Target, the HTH cro/C1-type domain-containing protein from Eubacteriales: MIIYKDVFDKMKRNGYSTALIRKEKLIPEGSLQNIRDGKLVNLKTIDTICRLSGCRIEELIEYVPDEPIDGSGDICVNRRKE

Starting antibody Fv, with heavy (HC) and light (LC) chains each numbered sequentially: VH: EVQLQESGPGLAKPSQTLSLTCSVTGSSITSGNWNWIRKFPGNKLEYMGYITQSGSTAYNPSLKSQISITRDTSKNHYYLQLNSVTTEDTATYYCARDDPKSDLFDVWGTGTTVTVSS VL: DIVLTQSPASLPVSLGQRATISCRASKSNTVSNSAVIHWYQQKPGQPPKPLIYLDSKLASGVPARFSGSGSGTDFTLNIHPVEEEDAATYYCQHNYFGVMTFGGGTKLEIK

All structures and effects described here are computed predictions, assessed at the binding interface rather than measured.

## Step 1: HC Thr52

The first replacement is HC threonine 52 to serine, in CDR-H2, where threonine rests against target Asp9. Predicted binding is stronger, and this becomes the working design. Ser52 hydrogen-bonds to target Asp6, which may outweigh hydrogen bonds lost elsewhere.

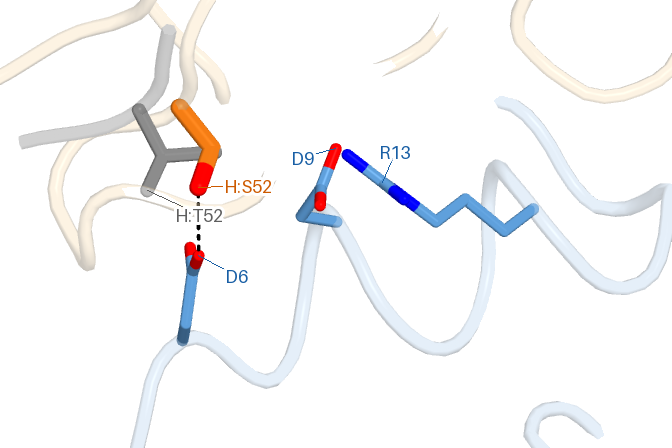
HC threonine 52 (gray) to serine (orange), with target Asp6, Asp9 and Arg13 in blue. Dashes in these pictures mark polar contacts in a single prediction; the discussion ignores those that don't recur across predictions.

## Step 2: LC Phe97

LC phenylalanine 97 to serine removes a CDR-L3 ring lying against target Asn14 and Gly15. The variant ranks worse and is dropped. Serine only grazes the target, and some HC contacts also disappear, so the cost may not be purely local.

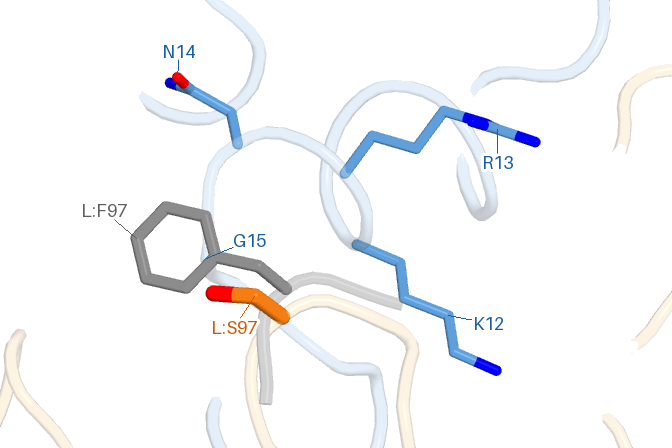
LC phenylalanine 97 to serine, with target Asn14 and Gly15.

## Step 3: HC Thr57

HC threonine 57 to glutamate alters a CDR-H2 residue whose backbone hydrogen-bonds to target Arg13. Predicted binding is about the same, so threonine stays. The bond persists, probably because it does not depend on the side chain.

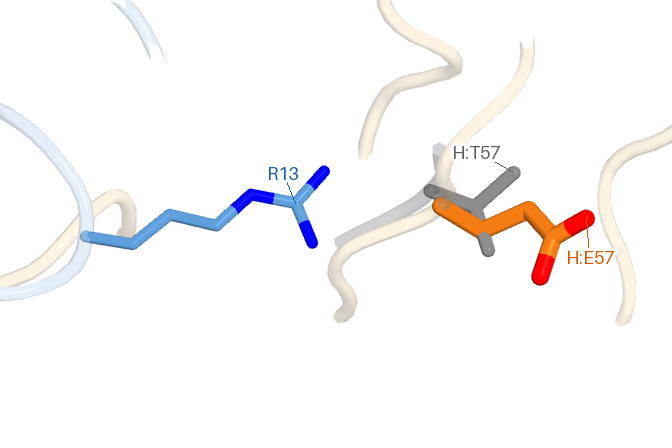
HC threonine 57 to glutamate, with target Arg13.

## Step 4: HC Lys101

Next is HC lysine 101 to leucine, in CDR-H3. The lysine forms a salt bridge with target Glu29, hydrogen-bonds to Gln33 and touches Leu32 and Arg36. The modelled interface improves greatly, and leucine is kept. It retains the contacts with target Leu32 and Arg36 without the salt bridge, suggesting that this patch prefers nonpolar packing to another positive charge.

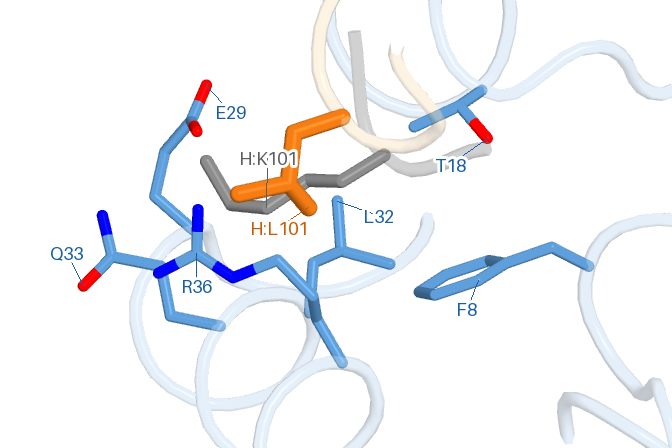
HC lysine 101 to leucine, with target Glu29, Leu32, Gln33 and Arg36.

## Step 5: LC Phe97

LC phenylalanine 97 to glutamate again removes the ring beside target Asn14 and Gly15. The ranking hardly moves, and phenylalanine stays. Glutamate only brushes target Gly15, so ring loss alone cannot explain the serine result. New CDR-L1 contacts with target Leu20 may compensate here.

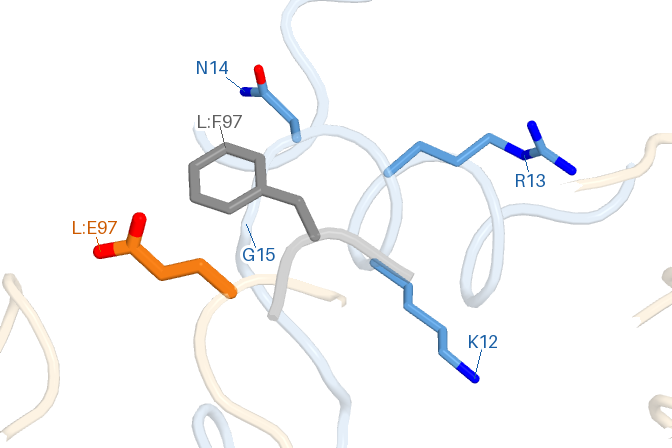
LC phenylalanine 97 to glutamate, with target Asn14 and Gly15.

## Step 6: LC Val36

LC valine 36 to aspartate changes a CDR-L1 residue nestled against target Ala19, Leu20 and Lys23. Predicted binding is much weaker, and valine is retained. Aspartate makes little contact, probably because a carboxylate is costly to bury against this largely nonpolar stretch of helix.

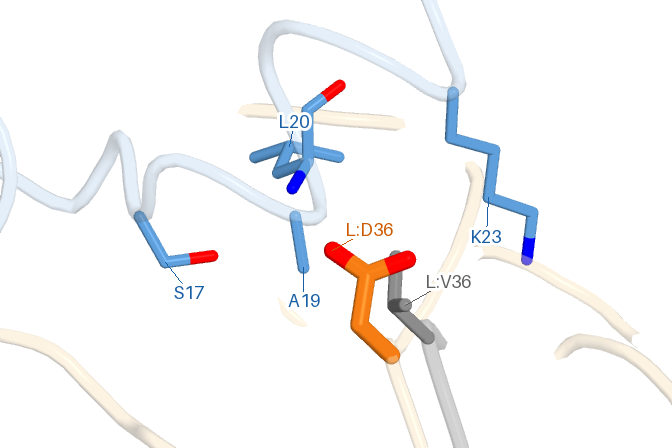
LC valine 36 to aspartate, with target Ala19, Leu20 and Lys23.

## Step 7: HC Gln53, LC Asp55 and LC Phe97

This step combines HC glutamine 53 to tyrosine, LC aspartate 55 to asparagine and LC phenylalanine 97 to tyrosine. The old residues respectively graze target Asp6, form a salt bridge with Lys23, and lie against Asn14 and Gly15. The modelled interface deteriorates sharply, and none is kept. HC Tyr53 engages target Asp6 and LC Tyr97 preserves the ring contacts, but LC Asn55 loses the salt bridge. That loss is a plausible cause, though it is not isolated here.

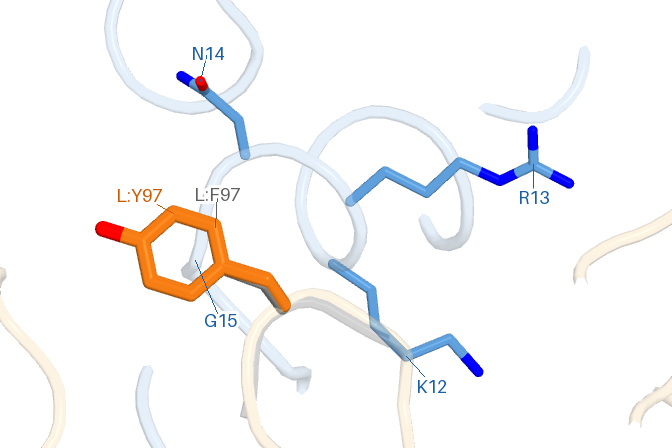
LC phenylalanine 97 to tyrosine, with target Asn14 and Gly15.

## Step 8: HC Gln53, Ala58 and Asp98

Three HC replacements come together: glutamine 53 to arginine and alanine 58 to leucine in CDR-H2, and aspartate 98 to glutamate in CDR-H3. The glutamine and alanine scarcely reach target Asp6 and Arg13, while the aspartate pairs with target Lys12. The set is predicted to boost binding and enters the working design. Arg53 now lies against target Asp6, Leu58 meets target Arg13, and Glu98 keeps the salt bridge. Longer side chains may fill the interface better, but no single replacement can be credited.

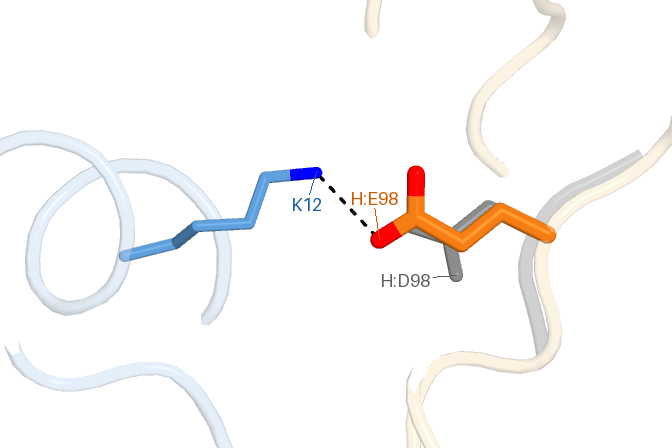
HC aspartate 98 to glutamate, with target Lys12.

## Step 9: HC Ser52

HC serine 52 to histidine replaces a residue that hydrogen-bonds to target Asp6 and touches Asp9. It ranks worse, so serine stays. Histidine touches both aspartates, but neither it nor HC Ser54 hydrogen-bonds to target Asp6. The ring probably crowds this site.

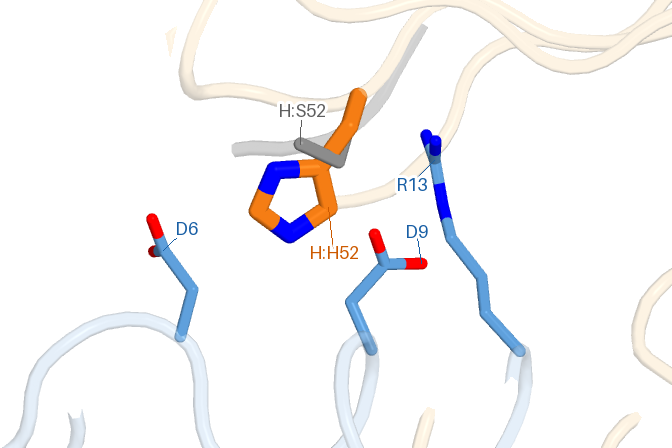
HC serine 52 to histidine, with target Asp6, Asp9 and Arg13.

## Step 10: LC Asp55

LC aspartate 55 to leucine changes the CDR-L2 salt-bridge partner of target Lys23. This is predicted to weaken binding and is not adopted. Leucine hardly reaches the lysine, like asparagine in step 7, suggesting that the negative charge matters.

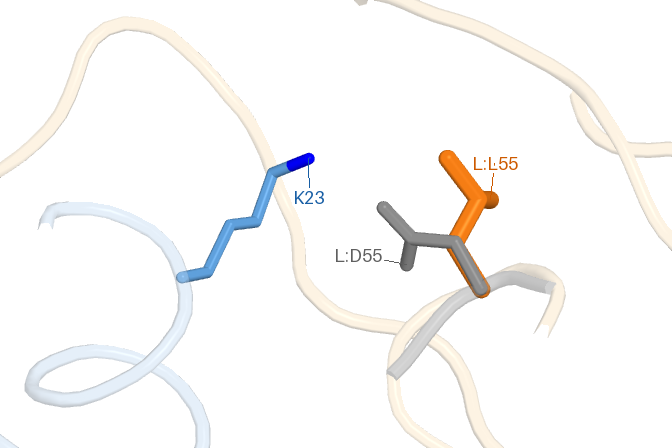
LC aspartate 55 to leucine, with target Lys23.

## Step 11: LC Val31

LC valine 31 to glycine removes a CDR-L1 side chain touching target Gly15 and Tyr16. Predicted binding is essentially unchanged, and valine remains. Glycine makes no lasting contact, but LC Asn29 now meets target Leu20, perhaps offsetting the loss.

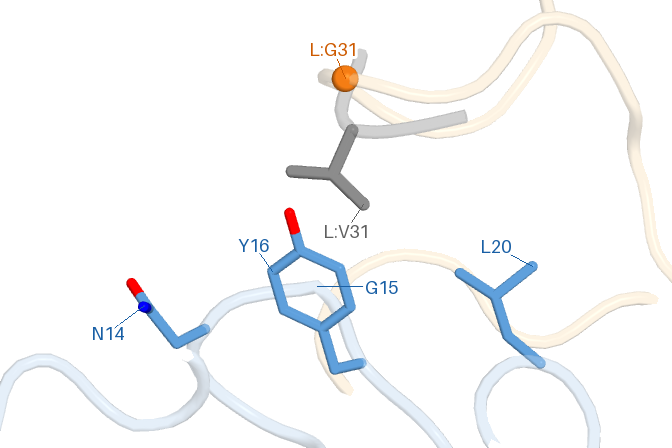
LC valine 31 to glycine, with target Gly15, Tyr16 and Leu20.

## Step 12: HC Asn33

HC asparagine 33 to aspartate alters a CDR-H1 residue in marginal contact with target Asp9 and Lys12. It ranks about level and is not carried forward. The new charge sits near the like-charged target Asp6, apparently at little cost.

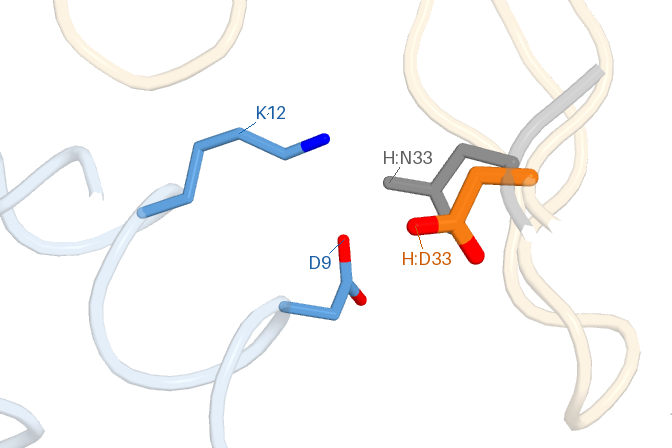
HC asparagine 33 to aspartate, with target Asp9 and Lys12.

## Step 13: HC Leu101

HC leucine 101 to histidine replaces the side chain resting on target Leu32 and Arg36. The modelled interface deteriorates, so leucine stays. Histidine adds a hydrogen bond to target Arg36 but loses Leu32, and HC Pro100 leaves target Phe8 and Arg36. Nonpolar packing again seems worth more here than a polar bond.

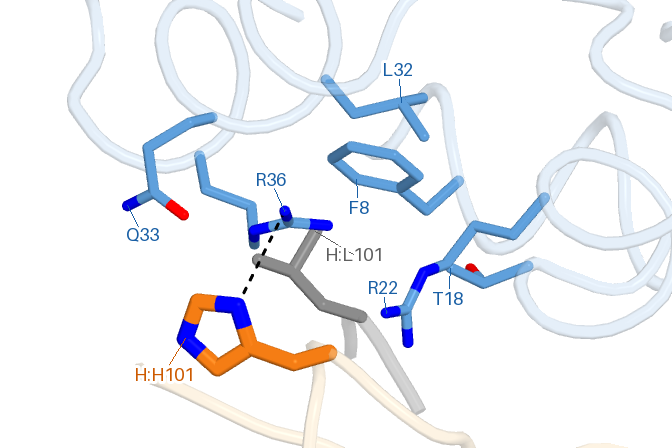
HC leucine 101 to histidine, with target Phe8, Leu32 and Arg36.

## Step 14: HC Leu58

HC leucine 58 to tryptophan enlarges a residue lying against target Arg13. The replacement is predicted to diminish binding and is dropped. Tryptophan only skims the arginine, and HC Ser52 loses target Asp6 and Asp9, suggesting that the bulk disturbs CDR-H2.

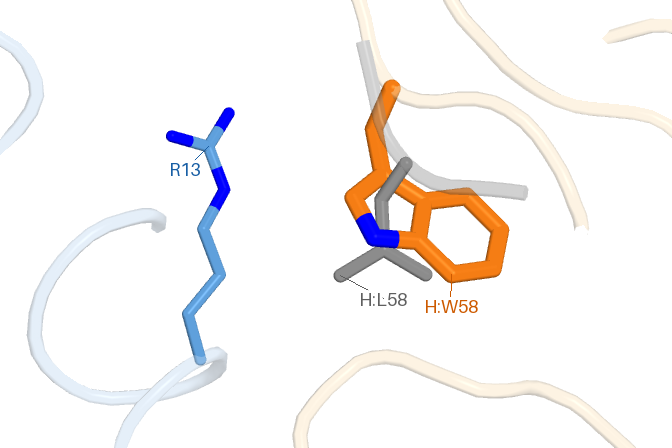
HC leucine 58 to tryptophan, with target Arg13.

## Step 15: HC Ser52, Glu98 and Leu101

Three HC positions revert: serine 52 to threonine, glutamate 98 to aspartate and leucine 101 to lysine. Beforehand, the serine contacts target Asp6 and Asp9, the glutamate Lys12, and the leucine Arg22, Leu32 and Arg36. Predicted binding is far weaker, and the working design stands. The salt bridge to target Lys12 survives, but Thr52 lacks the bond to target Asp6 and Lys101 misses target Leu32. Steps 1 and 4 suggest that both reversions contribute.

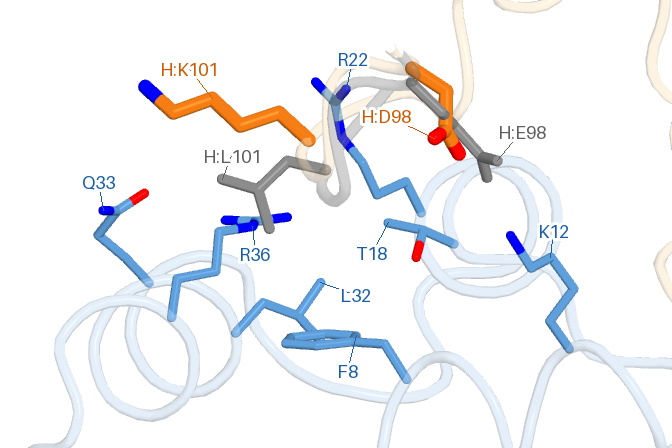
HC leucine 101 to lysine and glutamate 98 to aspartate, with target Lys12, Leu32 and Arg36.

## Step 16: HC Arg53, HC Leu58 and LC Phe97

This step joins HC arginine 53 to methionine, HC leucine 58 to tyrosine and LC phenylalanine 97 to methionine. The old HC residues touch target Asp6 and Arg13, and the phenylalanine touches target Asn14 and Gly15. The combination ranks worse and is discarded. LC Met97 preserves its contacts, while both new HC residues barely reach their partners, which may explain the decline without singling out either.

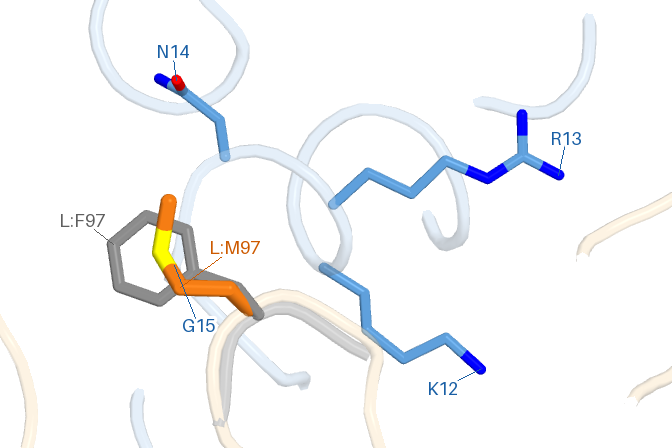
LC phenylalanine 97 to methionine, with target Asn14 and Gly15.

## The resulting design

The best design comes from step 8 and ranks far better than the start. It carries HC Ser52, Arg53, Leu58, Glu98 and Leu101, with LC unchanged: VH: EVQLQESGPGLAKPSQTLSLTCSVTGSSITSGNWNWIRKFPGNKLEYMGYISRSGSTLYNPSLKSQISITRDTSKNHYYLQLNSVTTEDTATYYCAREDPLSDLFDVWGTGTTVTVSS VL: DIVLTQSPASLPVSLGQRATISCRASKSNTVSNSAVIHWYQQKPGQPPKPLIYLDSKLASGVPARFSGSGSGTDFTLNIHPVEEEDAATYYCQHNYFGVMTFGGGTKLEIK

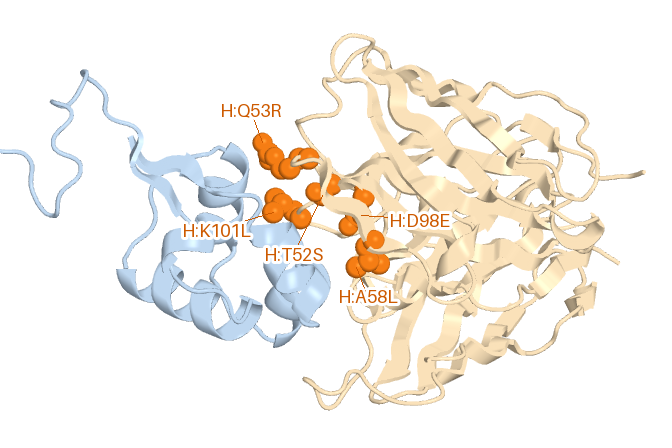
The final complex, with the target pale blue, the binder pale orange and side chains that differ from the start as orange spheres.

## What this target wants

On HC, the predictions favor a nonpolar leucine at 101 against target Leu32 and Arg36, and a small hydrogen-bonding serine at 52 beside target Asp6. Arg53, Leu58 and Glu98 are favored as a group, with the acid paired to target Lys12. HC Tyr50 and Asp103 also supply modelled hydrogen bonds, but are untested.

On LC, the predictions favor a nonpolar valine at 36 against target Ala19 and Leu20, and an acid at 55 facing target Lys23. LC 31, HC 33 and HC 57 each tolerate the one replacement tried, while LC 97 gives mixed results.

For predicted binding, the things to avoid are aspartate at LC 36, a neutral residue at LC 55, polar or positive side chains at HC 101, and bulky rings at HC 52 or 58.